A binder for Gar1, an H/ACA RNA-protein complex protein from the TACK group of archaea, has to recognize a surface of mixed chemistry. The site is a stretch of β-strands and loops in which hydrophobic side chains lie beside carboxylates, hydroxyls and exposed backbone. Covering the hydrophobic groups is generally favorable, but their polar neighbors give up water at a cost unless they find new partners.

The target sequence is: MQRLGKVISVSPSQNIIIEIKKPNKIGTIVVDENLKMVGKIFDIIGPTVSPYIIIKPTIKKPEKLVGEKVYSIISKKKRRKNNEQR

The starting design, a helical minibinder of 92 residues, is: MNEVDRIEREIRYKAKKENFIISERLLLAIRLLKKLMKAEKKDRKKEFKKFKETYKDAMEFLKVVKAFKELIKELKKLVRRLFRIGEKVENQ

The two are predicted to dock like this:
Amino acid sequence: MQRLGKVISVSPSQNIIIEIKKPNKIGTIVVDENLKMVGKIFDIIGPTVSPYIIIKPTIKKPEKLVGEKVYSIISKKKRRKNNEQR
Amino acid sequence: MNEVDRIEREIRYKAKKENFIISERLLLAIRLLKKLMKAEKKDRKKEFKKFKETYKDAMEFLKVVKAFKELIKELKKLVRRLFRIGEKVENQ
């Protein structure tokens, strides 16, 4: 997992906004510190040196994430295993 | 329409020149706008809804970066003109 940074804000359309130094791929899964999925990268915009990442949330109250750290899950081969049966 | 195509070309050129990542929602909104302009009357309501949702996202994201201000102003003027074509405000 790769730390993306802290959530800056939530847009009027409920999208999570993060400023980072290096972009990630659209569709990348984003999780909180407890590995709970909070959304997917929906859009990327801005200078290549400091782009903004827009995350489409999968949780109902994304405004609670403002100021919180979030992380990306980087899938090398799109492998999904049901090892989390607990 | 050539005006939409010109605006798109200039946005892509400026973004490439300045090493700037263009919003995928903006690019999709432009494509949907072109599709809406060519749509048959029976399909316009559906295509307008798709465009409106995508365009709203794009405009929100562009506020974050404050980029392409003049080109975005031109695009907004075009969109406002197109929406006024079908205005059904009856003088009452």

All structures here are computed, and each effect on binding is a judgment drawn from a prediction model's rating of the interface, not a measurement.

The starting binder meets Gar1 with two segments. Binder residues 19 to 25, a loop and the start of helix 2, run along target residues 42 to 48 and hydrogen-bond to them, largely through the backbone. Binder residues 60 to 65, in helix 3 and the following loop, lie across the strands. Each mutant is compared with the baseline, the best design so far, and mutations always refer to the binder.

Phe61→Met, in helix 3, is predicted to weaken binding. The phenyl ring rests against Gar1's Asn15, Phe42, Asp43 and Ile54, whereas methionine reaches only Asp43 and Ile54. A narrow, flexible chain probably covers this patch less well than a flat ring. The starting design remains the baseline.

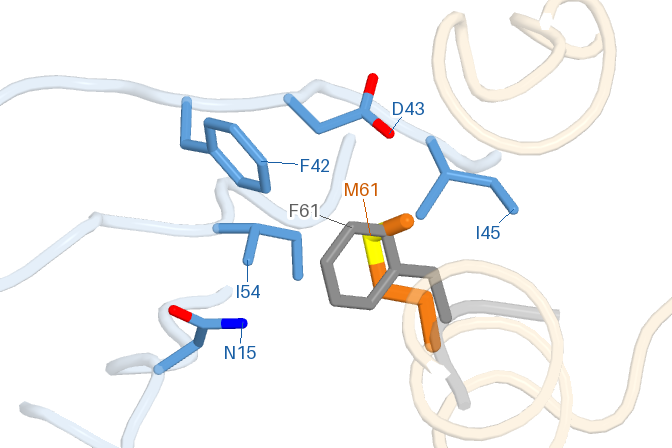
Phe61→Met is shown with the old side chain in gray, the new one in orange, and target residues Asn15, Phe42, Asp43, Ile45 and Ile54 in blue. Here and below, any dashes link polar atoms that lie close in one sampled model; the text goes by what most predictions agree on, which may be fewer bonds.

Asp57→Leu, one turn earlier in the same helix, is predicted to be advantageous. The aspartate only grazes target Ser13, Asn15 and Phe42, while leucine settles against the Phe42 ring. Nearby, binder Arg25 gains a hydrogen bond to the backbone of that phenylalanine, and its contact with target Asp43 becomes a salt bridge. The likely benefit is that an aromatic surface now meets hydrocarbon in place of a carboxylate that is costly to desolvate. Leu57 is carried forward.

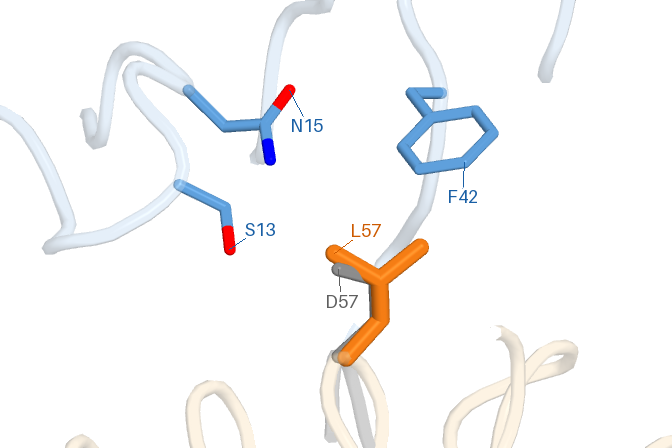
Asp57→Leu is shown beside target Ser13, Asn15 and Phe42.

Phe20→His + Ile21→Gly + Phe61→Val + Val64→Met is predicted to be severely damaging. In the baseline, Phe20 and Ile21 cover the target from Ile44 to Thr48, Phe61 lies on the patch around target Phe42, and Val64 meets target Ile17 and Tyr52. The mutant cannot be placed reliably on Gar1, so its contacts are unknown. Removing hydrophobic bulk from both segments at once is a plausible cause, and none of the changes is kept.

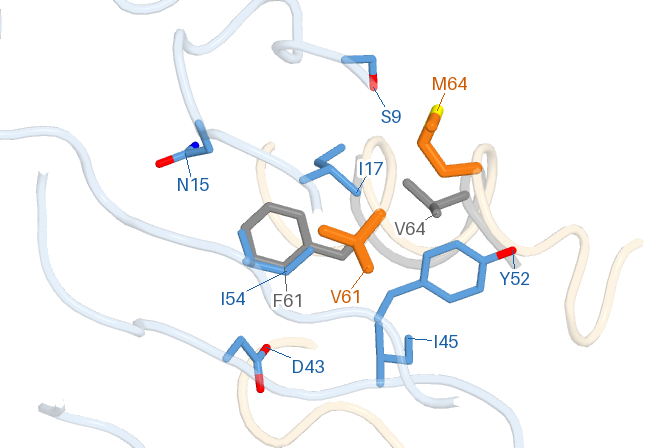
Phe61→Val and Val64→Met appear among target residues including Ile17, Asp43, Tyr52 and Ile54.

Arg25→Glu + Ala67→Lys + Phe83→Tyr is predicted to strengthen binding. Lys67, in the loop after helix 3, forms a salt bridge with target Glu19, where alanine had no lasting contact. Its neighbors engage too: the Lys66 backbone hydrogen-bonds to target Tyr52, and Phe68 meets target Pro47. Glu25 keeps the backbone hydrogen bond to target Asp43 but exchanges a salt bridge for a close approach of like charges. Residue 83, in helix 4, stays off the interface. The newly engaged loop may outweigh the repulsion, though the contributions are not separated. All three mutations enter the baseline.

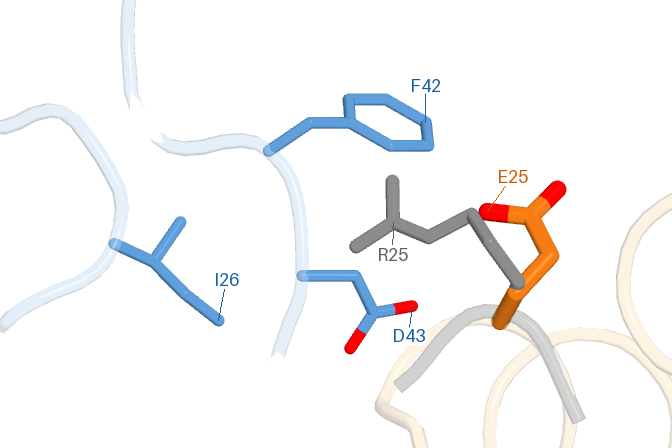
Arg25→Glu is shown with target Ile26, Phe42 and Asp43.

Ile21→Val + Glu25→Leu + Phe61→Tyr + Phe68→Trp is predicted to be strongly deleterious. The shorter Val21 no longer reaches target Pro51, and both Leu25 and the unchanged Leu57 are out of contact with target Phe42. Tyr61 adds a hydrogen bond to target Asn15, and Trp68 stays on target Pro47. Apparently the new bond and the removal of a like charge cannot repay the lost hydrophobic cover. The baseline stands.

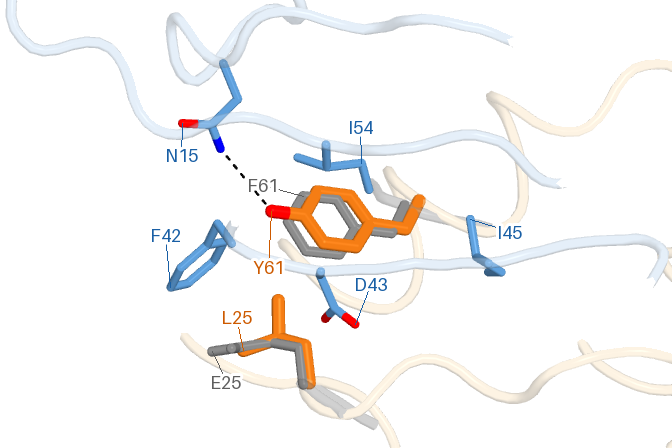
Phe61→Tyr and Glu25→Leu are drawn with target Asn15, Phe42, Asp43, Ile45 and Ile54.

Phe61→Met, made alone on the present baseline, is predicted to be damaging. This time methionine retains the ring's target partners, Phe42, Asp43 and Ile54, and binder Val64 also reaches Ile54. However, Leu57 loses its hold on target Phe42, which suggests that the ring at 61 helps to organize the packing around it. Phenylalanine stays.

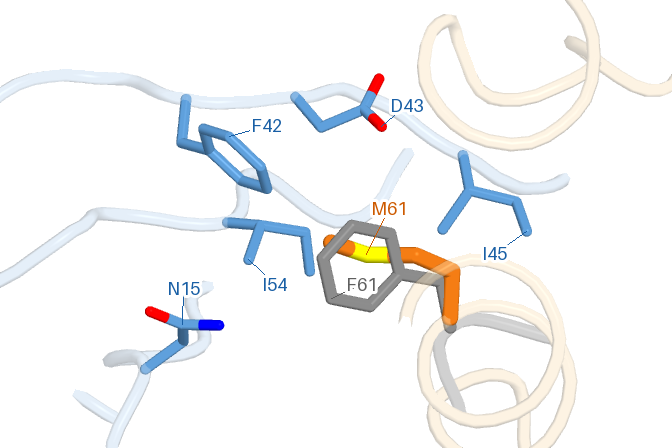
Phe61→Met is seen against target Asn15, Phe42, Asp43, Ile45 and Ile54.

For Ile21→Ser + Glu60→Trp + Val65→Trp + Lys67→Tyr, binding is predicted to weaken greatly. No dependable arrangement of the complex emerges, so only the old contacts offer clues. Glu60 had hydrogen-bonded to target Ser11 and Ser13, Lys67 had paired with target Glu19, and Ile21 and Val65 had supplied compact hydrophobic contacts. Bulky rings and a small hydroxyl seem poor substitutes, and the mutant is set aside.

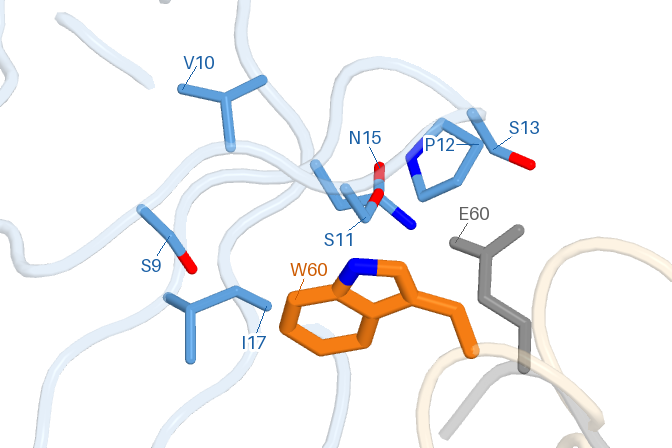
Glu60→Trp is shown near target residues including Ser11, Pro12, Ser13 and Asn15.

Met37→Leu is predicted to be neutral. This helix 2 position makes no persistent contact with Gar1 before or after, so little effect is expected from exchanging similar hydrophobic residues. The baseline keeps methionine.

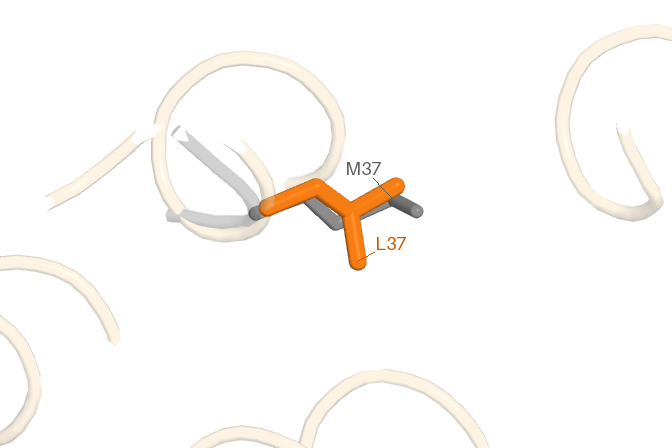
Met37→Leu is shown with no target residue close enough to draw.

Phe20→Arg + Ser23→Gln + Leu62→Tyr + Phe68→Tyr is predicted to be highly deleterious. Phe20, Ser23 and Leu62 all bear on target Ile45 in the baseline, and Phe68 lies against target Pro47. The mutant's position on Gar1 is too uncertain to read, but surrounding an isoleucine with larger or more polar groups could well disrupt the fit. The baseline is unchanged.

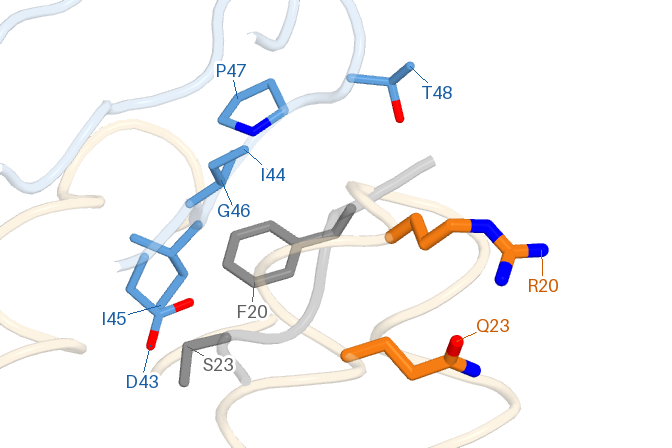
Phe20→Arg and Ser23→Gln are laid onto the earlier design's pose, beside target residues Asp43 through Thr48.

Ile22→Leu + Leu28→Tyr + Lys63→Asp + Val89→Thr is predicted to be beneficial. Loop residue 22 only brushes target Ile44 in either form, and the others, in helices 2, 3 and 4, have no regular target partner. The contacts do not explain the gain, which might arise within the binder's own fold. This mutant becomes the baseline.

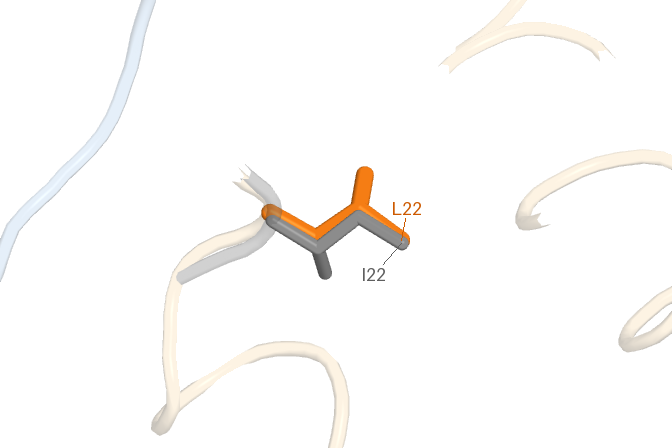
Ile22→Leu appears without target residues, none being near enough to draw.

Glu24→Lys + Glu60→Asp + Leu62→Ser + Val65→Ile is predicted to weaken binding sharply. Ser62 gives up leucine's contact with target Ile45. Asp60 preserves the hydrogen bonds to target Ser11 and Ser13 but, being a methylene shorter, no longer touches Pro12. Leu57 also parts from target Phe42. Lys24 and Ile65 keep their predecessors' partners, so lost packing is the more visible suspect. Nothing is carried forward.

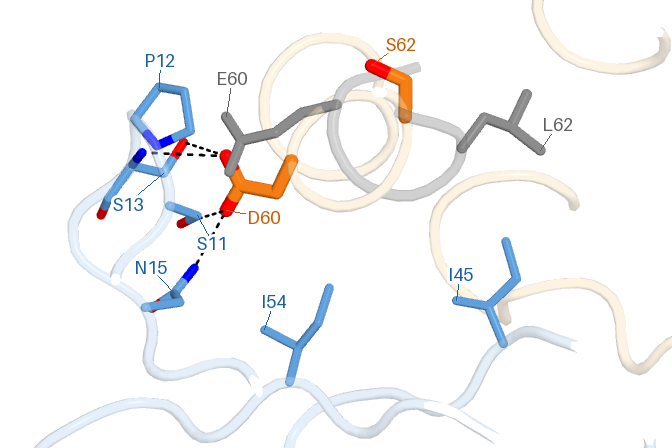
Glu60→Asp and Leu62→Ser are shown with target residues including Ser11, Pro12, Ser13 and Ile45.

The combination Glu24→Thr + Glu25→Gln + Leu57→Pro is predicted to be deleterious. Thr24 gains a hydrogen bond to target Asp43 but leaves target Ile26, while Gln25 removes the like charge beside Asp43. Pro57 loses contact with target Phe42 and, lacking an amide hydrogen, may also strain helix 3. Better polar complementarity again seems not to offset lost packing, and the baseline holds.

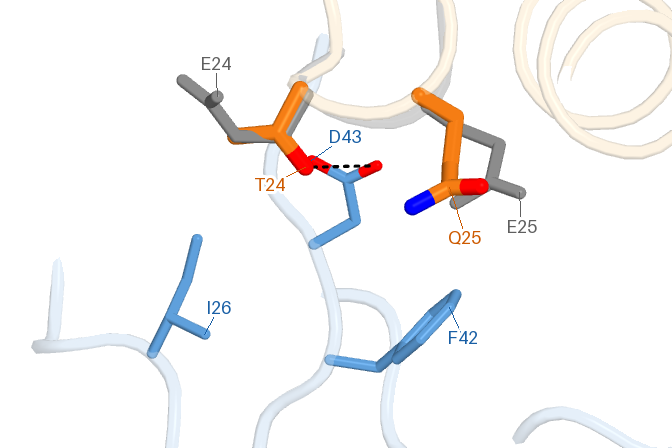
Glu24→Thr and Glu25→Gln are drawn beside target Ile26, Phe42 and Asp43.

With Glu25→Arg + Leu57→Asp + Val65→Ile, binding is predicted to weaken. The restored Arg25 does not recover its salt bridge to target Asp43, and Asp57 hardly reaches target Phe42. Ile65 keeps valine's partners, though the backbone bond from Lys66 to target Tyr52 disappears. The result agrees with the earlier preference for Leu57 without isolating it, and the mutant is dropped.

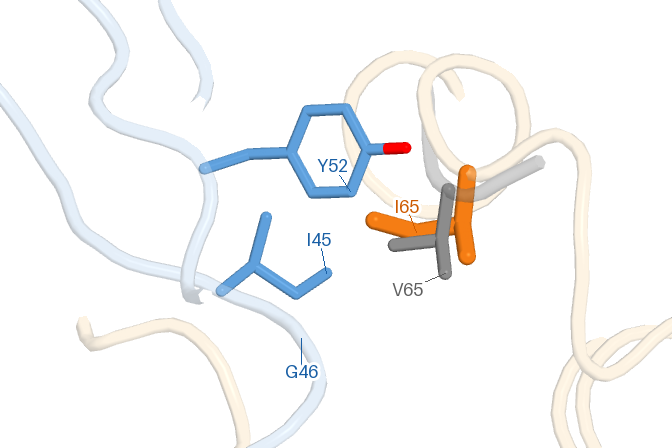
Val65→Ile is shown with target Ile45, Gly46 and Tyr52.

Phe20→Met + Ile21→Tyr + Glu25→Lys + Lys67→Leu is predicted to be very damaging. Met20 retains target Gly46 but uncovers Ile45 and Pro47. Leu67 can make neither lysine's salt bridge to target Glu19 nor its hydrogen bond to target Ser50, and the Lys66 backbone bond is lost. Tyr21 touches more of Gar1 than isoleucine does, and Lys25 bonds to the backbone of target Phe42, yet these additions evidently do not compensate. The baseline is retained.

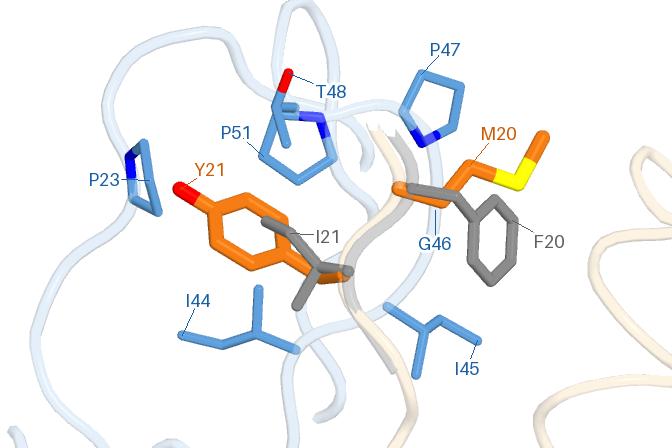
Ile21→Tyr and Phe20→Met appear with target residues including Ile44 through Thr48 and Pro51.

Phe61→Met + Val64→Ala + Phe68→Ser is predicted to be tolerated, with no clear change. Met61 keeps the ring's partners and adds target Ile45, Ala64 holds target Ile17 but not Tyr52, and Ser68 only skims target Pro47. Leu57 stays on target Phe42 here, which may help, but the contacts do not fully explain why methionine is acceptable in this company and not alone. The baseline does not change.

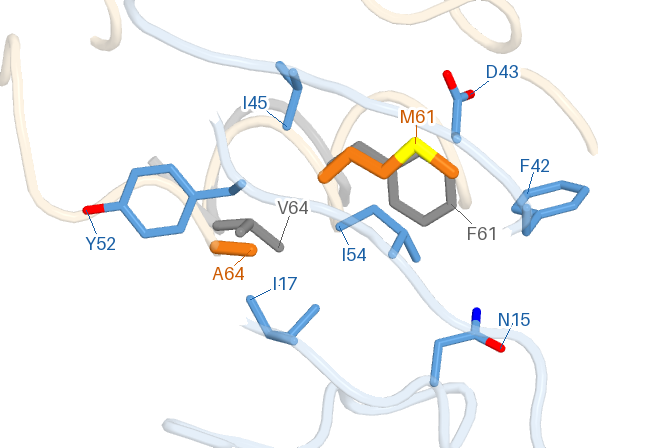
Phe61→Met and Val64→Ala are shown among target residues including Ile17, Phe42, Ile45, Tyr52 and Ile54.

Ile21→Leu + Leu57→Phe + Lys66→Ala + Lys67→Thr is predicted to weaken binding greatly. Leu21 keeps its backbone bond to target Gly46 but loses contact with Thr48, and Thr67 forfeits the polar links to target Glu19 and Ser50. Phe57 still covers target Phe42, and the Ala66 backbone still bonds to target Tyr52. Positions 21 and 67 are therefore the likelier sources of harm, and the mutant is not kept.

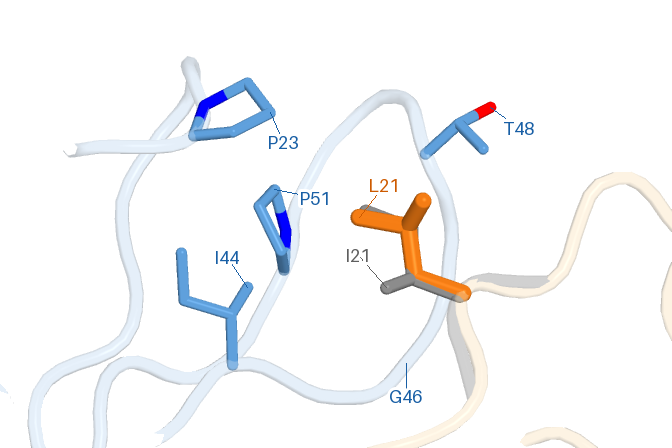
Ile21→Leu is drawn with target Pro23, Ile44, Gly46, Thr48 and Pro51.

The best design overall carries Ile22→Leu + Arg25→Glu + Leu28→Tyr + Asp57→Leu + Lys63→Asp + Ala67→Lys + Phe83→Tyr + Val89→Thr. Together these are predicted to be highly advantageous relative to the start, and the interface is modelled with confidence.

Its sequence is: MNEVDRIEREIRYKAKKENFILSEELLYAIRLLKKLMKAEKKDRKKEFKKFKETYKLAMEFLDVVKKFKELIKELKKLVRRLYRIGEKTENQ

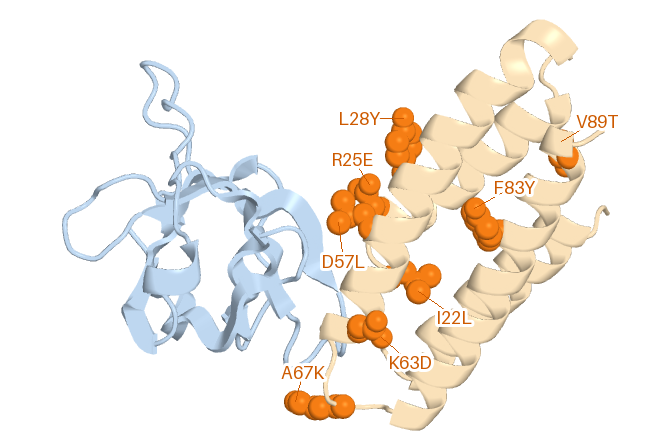
The final complex is shown with the target in pale blue, the binder in pale orange, and side chains that differ from the start as orange spheres.

The predictions favor a binder that hydrogen-bonds through its backbone to Gar1's Asp43, Gly46 and Thr48 while covering the adjacent hydrophobic surface. Binder Phe20 and Ile21 provide that cover from the loop, and Leu62 and Val65 close around target Ile45. Every mutant altering position 20, 21 or 62 fares much worse, although always with other mutations present. The cleanest evidence concerns the patch around target Phe42, where single mutations favor leucine over aspartate at binder position 57 and phenylalanine over methionine at 61, the latter depending on context.

At the margins, the predictions favor long polar side chains: binder Glu60 for target Ser11 and Ser13, and binder Lys67 for target Glu19 and Ser50, both inferred from combined mutations. Binder positions 64 and 68 accept smaller residues in at least one setting, and position 25 need not complement the charge of target Asp43. What they disfavor is stripping hydrophobic cover from target Phe42 and Ile45, giving up the lysine's salt bridge, or trading close packing for an extra hydrogen bond.